Client: The target is a nucleotidyltransferase family protein from Granulicella tundricola.

Target sequence: MRKAVRVLAEHGIPSLVVGGYAVQEHGYARFTSDVDIVVPDVAAAMERLSISGFRVNPGSSMTLTDRVSKVEIDLLPGDGAVGPGPLMLPLPAVVSEEPTIATLRTLIEIKLSSYLGSPVSRLRDLADVIELIKANDLDESFALHEAVAGKFIEVLRDMRAEGNRSK

Starting nanobody: QVQLVESGGGLVQAGGSLRLSCAASGYTSGIDTMGWFRQAPGKEREGVAAMDLIVGLTLYADSVKGRFTISRDKGKNTVYLQMDSLKPEDTATYYCAALTRTSFVSDKYHWGQGTQVTVSS

Structure prediction before any mutation:
């Protein structure tokens, strides 16, 4: 991860870390083998990384592998859709050699958007939101974009029902 | 790389029960979610039930809630679909699916061959 962020910063490319590493930074430790990085221009970032110790994964326009560590990097388009869900990925503006991690609000928003767009295939994103709620003691006062706020309230309600009985 | 084998399909009268099984083999260490989809003739494939294998979160289609239950063997990559109170509209080919790696921009499905469930009225 740090190598990819540093290469992007050296070429003046803003970046924002999302996905499993951002989940860990907000207090839910789970295994993740992939690094998800939002950039303004995926093609430009792919080109710069591909000449800086990363291999473009066969048949992919968005995924590279570190030739040494074998860590996979998924590049995501800023202002791009989060699957068929209602929200767009944020456009990163920070150029930094230190990883810029998505805020808890942003992370929960994009995961709920992803889940709403394809609930069966994105069930892990909902599972992550539930664990982030627990790790950060979130309640109804936690402000979210209106397109996902209703789902967030529903999740909180379901979690309380689960706490009162077995499933 | 990943192979999924479904079993347990068959013919049953309305109101009856069936239990489907899906065993995953091959490279299974990256499987994070397993689930069941179904497809009736002339219809699109639809999600029926799914389970996140990390924390055990489950999801059901509204049409099967309260009648179908997804479960798994602890420590195995085998999931089950218990189907109770079956209706003729549940008639379909049922497919097991596994997701081995997911990102916000792509889903990687591995599909089984399918098992037929026929519910007679």
């Amino acid at each position: 991860m740090r190598k990819a962020v540093r290469v992007l910063a050296e070429h003046g490319i803003p970046s924002l870390v999302v996905g499993g590493y951002a989940v860990q930074e907000h207090g839910y430790a789970r295994f993740t083998s992939d690094v998800d990085i939002v950039v303004p221009d995926v093609a430009a970032a792919m080109e710069r990384l591909s000449i800086s110790g990363f291999r473009v994964n066969p048949g992919s326009s968005m995924t590279l592998t570190d030739r040494v560590s074998k860590v996979e990097i998924d590049l995501l388009p800023g202002d791009g859709a989060v699957g068929p869900g209602p929200l767009m990925l944020p456009l990163p503006a920070v150029v930094s050699e230190e990883p810029t991690i998505a805020t808890l609000r942003t992370l929960i928003e994009i995961k709920l958007s992803s889940y709403l767009g394809s609930p069966v295939s994105r069930l892990r994103d909902l599972a992550d939101v539930i664990e982030l709620i627990k790790a950060n003691d979130l309640d109804e006062s936690f402000a979210l974009h209106e397109a996902v706020a209703g789902k967030f309230i529903e999740v909180l309600r379901d979690m309380r029902a689960e706490g009162n009985r077995s499933k | 790389q990943v192979q999924l084998v479904e079993s347990g399909g068959g013919l049953v009268q309305a109101g009856g029960s069936l239990r489907l099984s899906c065993a995953a083999s091959g490279y299974t260490s990256g499987i994070d979610t397993m689930g069941w989809f179904r497809q009736a003739p002339g219809k699109e494939r639809e999600g029926v039930a799914a389970m996140d294998l990390i924390v055990g979160l489950t999801l059901y289609a509204d049409s099967v809630k309260g009648r179908f239950t997804i479960s798994r063997d602890k420590g195995k990559n085998t999931v089950y679909l218990q189907m109770d109170s079956l209706k003729p509209e549940d008639t379909a080919t049922y497919y097991c699916a596994a997701l081995t790696r997911t990102s916000f921009v792509s889903d990687k499905y591995h599909w089984g061959q399918g098992t037929q469930v026929t519910v007679s009225s």

Consultant: All structures and binding effects here are computed, and none has been checked by experiment.

Client: Numbering each chain sequentially, what does R101K+T102S do to the nanobody?

Consultant: Predicted affinity is about the same, so the parent sequence, our best so far, stays. In the binder's CDR3 loop, Arg101 only grazes target Asp34, whereas Lys101 rests against it and forms salt bridges with target Glu72 and Asp74. Ser102 turns a marginal contact with target Arg122 into a hydrogen bond. These polar gains may merely repay the cost of shedding water.

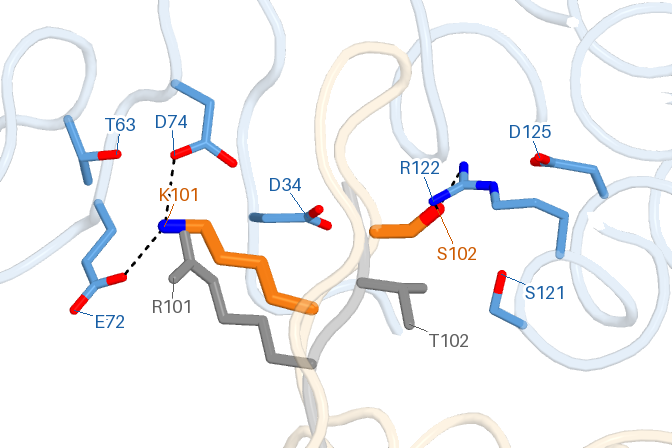
R101K+T102S is shown with old side chains in gray, new ones in orange and target residues, including Asp34, Glu72, Asp74 and Arg122, in blue. Dashes in these pictures mark polar contacts in a single prediction; only those that persist from model to model count as bonds in the text.

Client: What about M51L+I54D in CDR2?

Consultant: This is a better predicted binder and becomes the parent sequence. Binder Ile54 lies against target Arg124, while Asp54 pairs with its charge and hydrogen bonds to target Tyr28. Binder position 51 hardly reaches target Leu123 with either side chain. The aspartate is a plausible explanation, but this trial does not separate the substitutions.

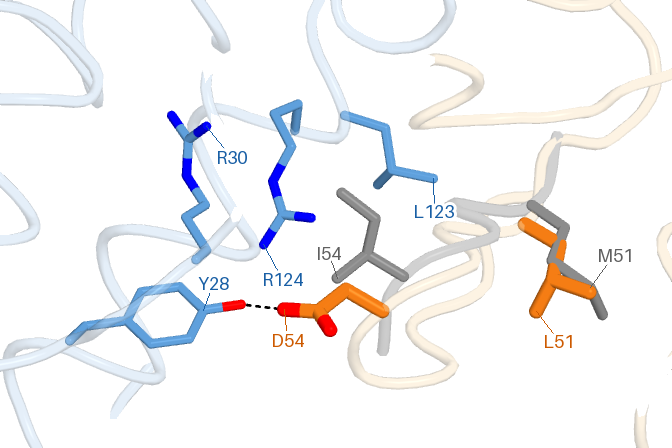
M51L+I54D is shown with target Tyr28, Arg30, Leu123 and Arg124.

Client: How does D107F fare in CDR3?

Consultant: It ranks lower and is dropped. Binder Asp107 forms a salt bridge with target Arg122, whereas phenylalanine only leans on target Ser121 and Arg122. Binder Arg101 loses its salt bridges to target Asp34 and Asp74 and sits near the like charge of Arg122, to which binder Ser103 loses a backbone hydrogen bond. New contacts from binder Phe104 to target Asp36 and Asp74 apparently cannot compensate.

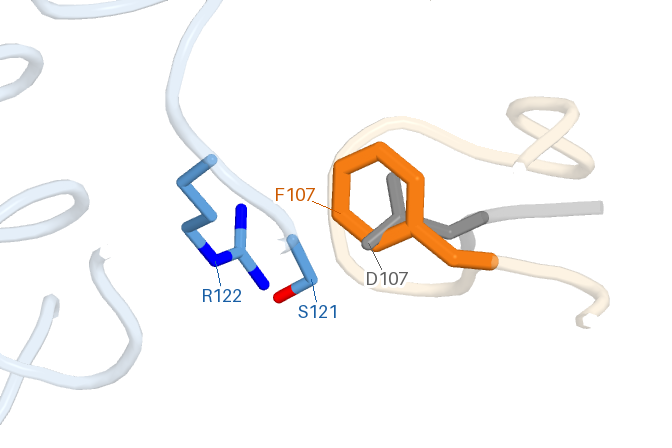
D107F is shown with target Ser121 and Arg122.

Client: And F104H, in the same loop?

Consultant: It is predicted to diminish binding, so phenylalanine stays. Binder Phe104 nestles among target Val18, Leu76, Val82, Ile110, Lys111 and Ser114, and histidine keeps only Leu76. A smaller, more polar ring probably fills this largely hydrophobic pocket less well.

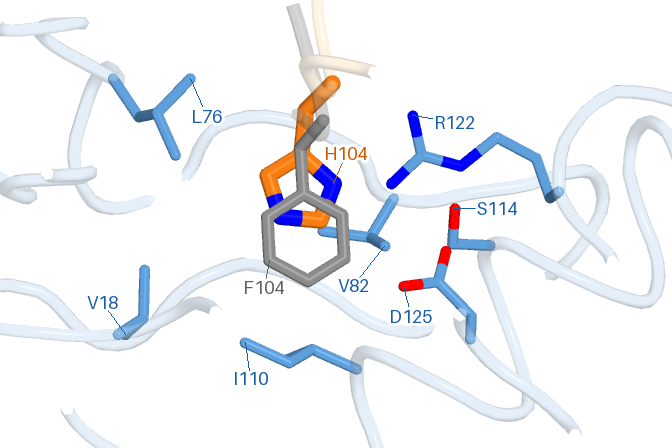
F104H is shown with target residues including Val18, Leu76, Val82, Ile110 and Ser114.

Client: What happens next door with V105I?

Consultant: The design ranks about the same, and valine is retained. Binder Val105 sits against target Met62 and Leu76. Isoleucine keeps these contacts and extends to target Pro77, so the patch seems to accept an extra carbon without rewarding it.

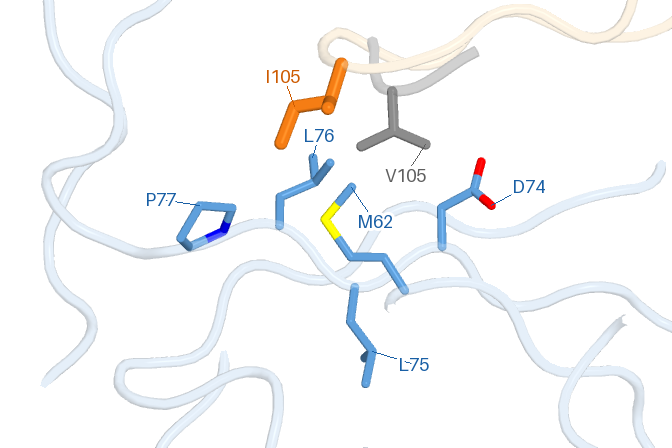
V105I is shown with target residues including Met62, Leu76 and Pro77.

Client: What does T102N do?

Consultant: Predicted binding is essentially unchanged, as is the parent sequence. In CDR3, Thr102 has a backbone hydrogen bond to target Arg122. Asparagine also bonds to Arg122 and touches target Arg124, but binder Leu99 loses contact with target Ser121. The gain and loss may cancel.

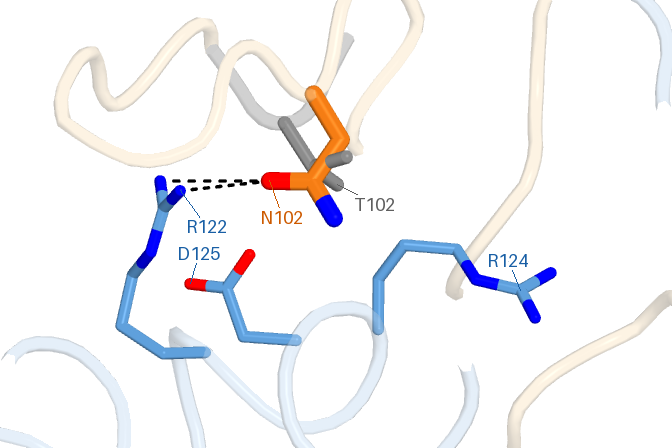
T102N is shown with target Arg122, Arg124 and Asp125.

Client: How about G30P+D54A, spanning CDR1 and CDR2?

Consultant: It ranks roughly level with the parent sequence and is not adopted. Binder Pro30 settles against target Phe31, which glycine scarcely reaches. Ala54 gives up the hydrogen bond to target Tyr28 and the salt bridge to target Arg124, but binder Asp32 gains a salt bridge and a backbone hydrogen bond with that arginine. Asp54 thus looks dispensable in this combination, perhaps because other contacts stand in.

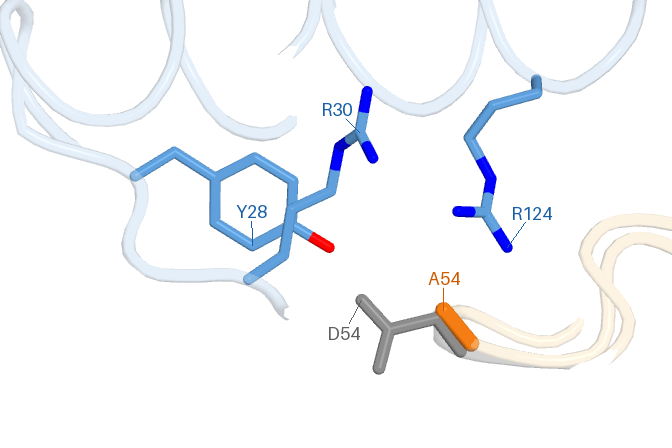
D54A is shown with target Tyr28, Arg30 and Arg124.

Client: What comes of D52F+V55I in CDR2?

Consultant: It is a far poorer predicted binder and is discarded. In the parent sequence, Asp52 forms a salt bridge with target Arg124 and touches target Leu123 and Ala127, while Val55 meets target Ala127 and Glu131. The variant cannot be placed reliably on the target, so its contacts are unknown. Replacing a small acid with a bulky ring could disrupt the fit, although Ile55 may contribute.

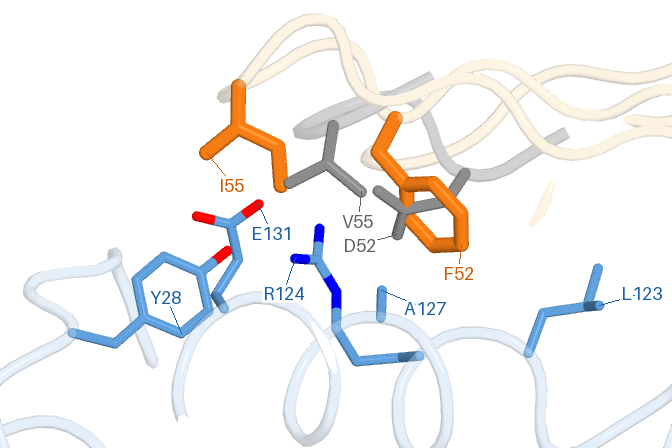
D52F+V55I is shown with target Tyr28, Leu123, Arg124, Ala127 and Glu131.

Client: And L99N in CDR3?

Consultant: Predicted affinity is higher, and Asn99 enters the parent sequence. Leucine rests on target Ser121, which asparagine only brushes. Elsewhere, binder Ala50 gains contact with target Val120 and binder Lys108 forms a salt bridge with target Asp74, while binder Asp107 loses its bridge to target Arg122. The loop may settle differently, but these mixed changes do not clearly explain the gain.

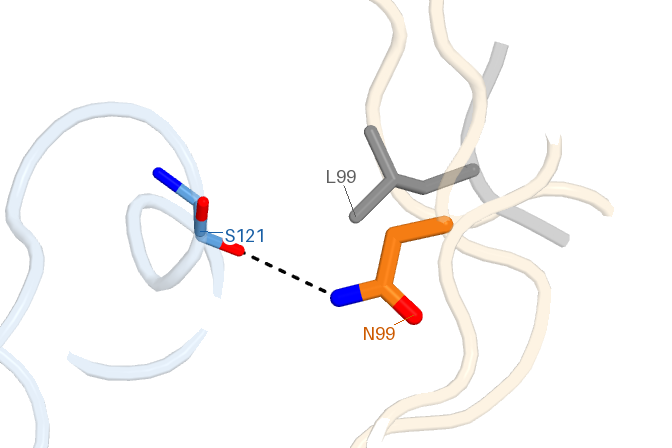
L99N is shown with target Ser121.

Client: What is the effect of V55T?

Consultant: It is predicted to stabilize the complex and is carried forward. Both side chains lie against target Glu131 from CDR2, but threonine has a hydroxyl in place of a methyl, which may suit a charged neighbor. Binder Asp107 also regains its salt bridge with target Arg122, while those from binder Asp54 to target Arg124 and binder Lys108 to target Asp74 disappear, so the cause is uncertain.

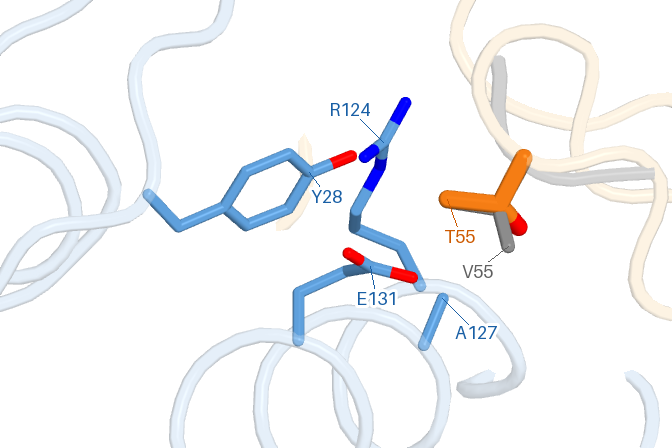
V55T is shown with target Tyr28, Arg124, Ala127 and Glu131.

Client: How does D52G compare?

Consultant: Predicted affinity is lower, so Asp52 stays. Glycine forfeits the salt bridge to target Arg124 and the contact with target Ala127. Binder Thr33, Asp54 and Thr55 also let go of target Arg124, Tyr28 and Glu131, respectively. Asp54 picks up a bridge to Arg124 and CDR3 adds contacts, but seemingly not enough.

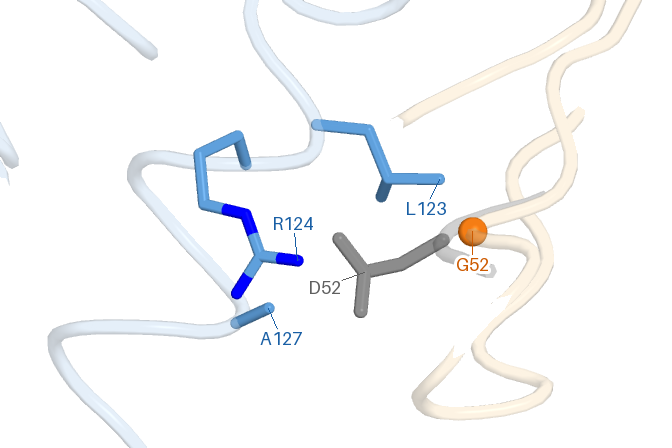
D52G is shown with target Leu123, Arg124 and Ala127.

Client: What about T100L in CDR3?

Consultant: The ranking hardly moves, and the parent sequence stands. Neither side chain keeps a lasting contact with the target, which probably explains the indifference. Binder Phe104 additionally touches target Gly19, to no evident benefit.

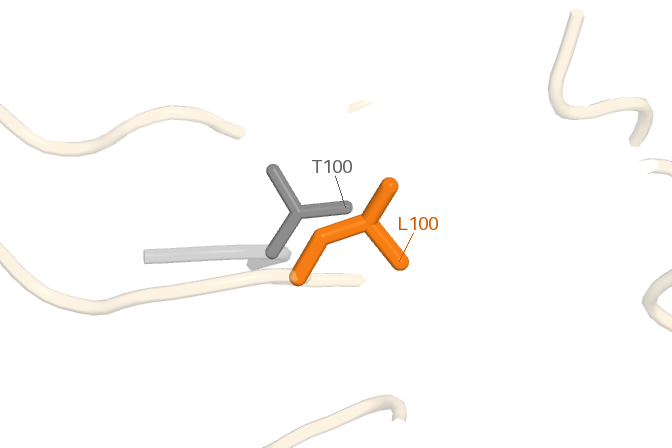
T100L is shown with no target residue near enough to be drawn.

Client: What does V105I do in the current parent sequence?

Consultant: Predicted affinity is again about the same, and valine remains. Binder Ile105 keeps target Met62 and Leu76, this time adding target Asp74. In both backgrounds, a broader contact brings no predicted advantage.

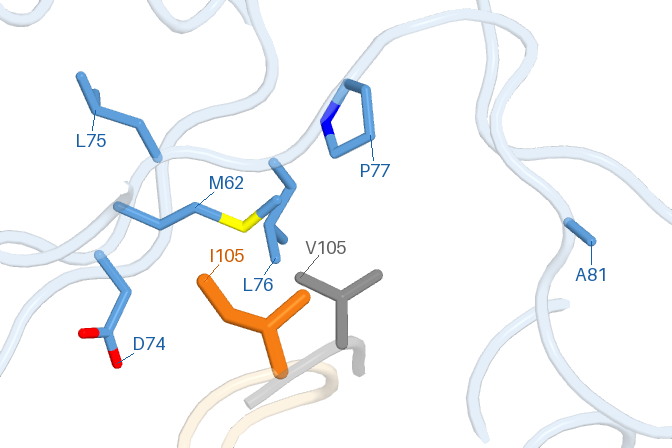
V105I is shown with target residues including Met62, Asp74 and Leu76.

Client: And T55G?

Consultant: That substitution is predicted to destabilize the complex and is rejected. Without a side chain, binder position 55 loses target Glu131, and binder Thr33 also loses target Arg124. Glycine's flexibility may loosen CDR2 as well.

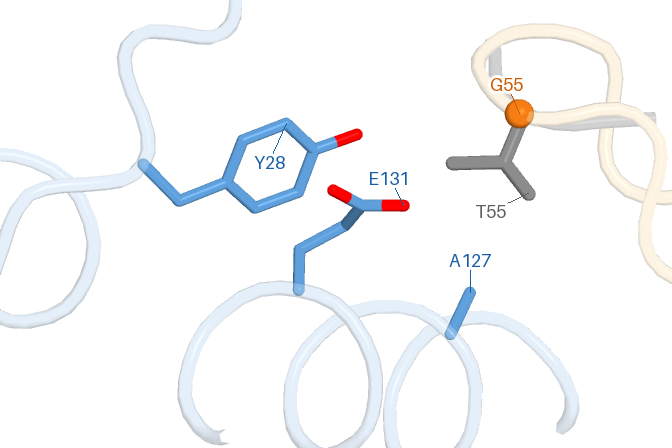
T55G is shown with target Tyr28, Ala127 and Glu131.

Client: How does T55L+D107N turn out?

Consultant: It ranks lower, so neither substitution is kept. Binder Leu55 adds target Ala127 to the Glu131 contact but places a nonpolar group beside that acid. Binder Asn107 trades the salt bridge with target Arg122 for a hydrogen bond to the backbone of target Ser121. Lost charge pairing would fit the D107F trial, though either substitution could be responsible.

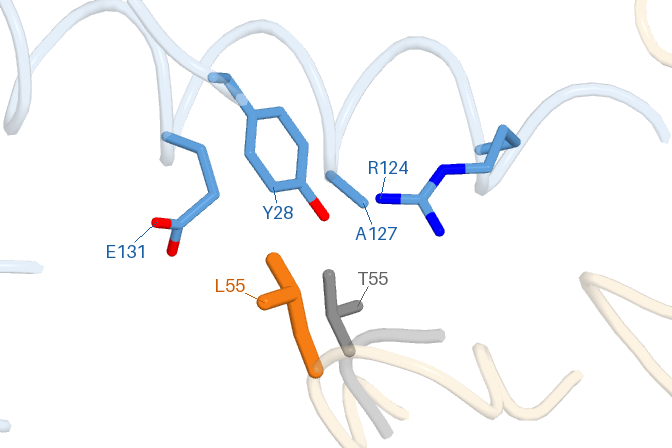
T55L is shown with target Tyr28, Arg124, Ala127 and Glu131.

Client: What does A50L change in CDR2?

Consultant: It is a comparable predicted binder and is not taken up. Binder Ala50 touches target Leu123, whereas leucine meets target Val120. Binder Thr55 gains target Ala127 and binder Asp107 hydrogen bonds to target Ser121, but binder Thr33 loses target Arg124. It looks like an even exchange.

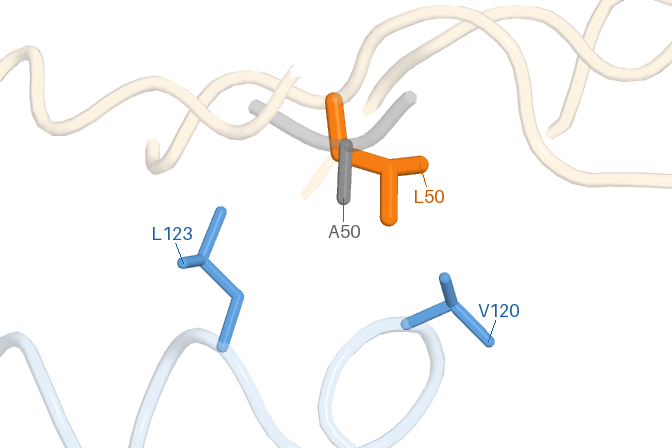
A50L is shown with target Val120 and Leu123.

Client: What about L57M+F104Y?

Consultant: The pair is predicted to diminish binding and is set aside. In CDR2, Met57 keeps leucine's contacts with target Leu123, Leu126, Ala127 and Ile130. In CDR3, Tyr104 hydrogen bonds to target Lys111 but loses target Leu76 and Val82, while binder Lys108 gains a salt bridge to target Glu72. The hydroxyl may shift the ring within its pocket, although a cost from methionine cannot be excluded.

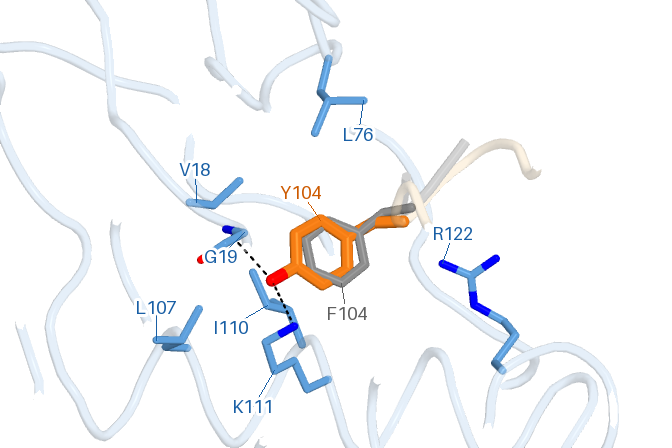
F104Y is shown with target residues including Val18, Leu76, Ile110 and Lys111.

Client: And D52S?

Consultant: It is a poorer predicted binder, so the parent sequence holds. Binder Ser52 only skims target Leu123, Arg124 and Ala127, and binder Thr55 loses target Glu131. Together with D52G, this suggests that the position needs aspartate's salt bridge to Arg124, which a short neutral side chain cannot supply.

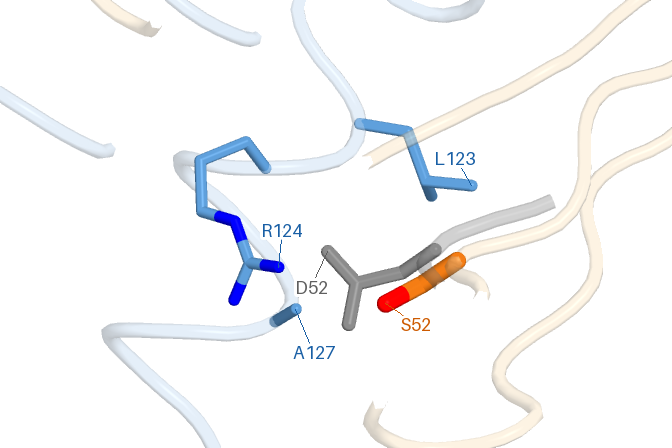
D52S is shown with target Leu123, Arg124 and Ala127.

Client: Which design is best overall?

Consultant: The one carrying M51L+I54D+V55T+L99N. It ranks far higher than the starting nanobody, and its interface is predicted with confidence.

Final sequence: QVQLVESGGGLVQAGGSLRLSCAASGYTSGIDTMGWFRQAPGKEREGVAALDLDTGLTLYADSVKGRFTISRDKGKNTVYLQMDSLKPEDTATYYCAANTRTSFVSDKYHWGQGTQVTVSS

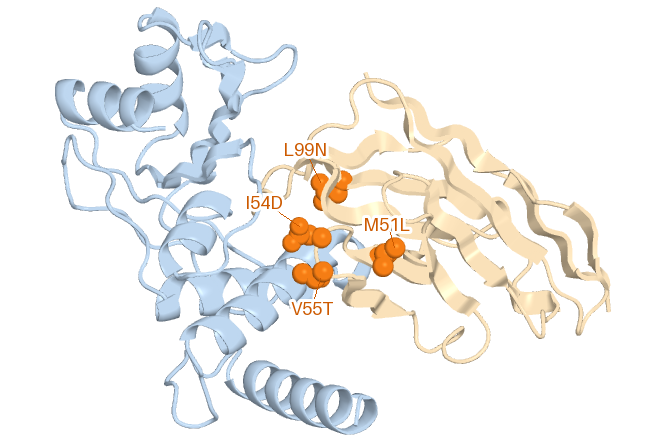
The whole final complex is shown with the target in pale blue, the binder in pale orange and the side chains of M51L+I54D+V55T+L99N as orange spheres.

Client: So what does this target want from a binder?

Consultant: The predictions favor hydrophobic anchors flanked by matched charges. Binder Phe104 fills the pocket around target Val18, Leu76, Val82 and Ile110, with valine or isoleucine serving equally beside it at 105. Binder Phe37, Leu57 and Leu59 cover the nonpolar helical surface from target Pro119 to Ile130, though none is varied alone.

For the charges, they favor aspartates at binder positions 52 and 107, facing target Arg124 and Arg122, while a basic residue at 101 meets target Asp34, Glu72 and Asp74. Modest polar side chains do well in the binder at Thr55 and Asn99, and less certainly at Asp54.

The predictions argue against removing the acid at binder position 52 or 107, putting glycine at 55, or using a more polar ring at 104. Extra bulk at 50, 100 or 105 is tolerated but earns no predicted affinity.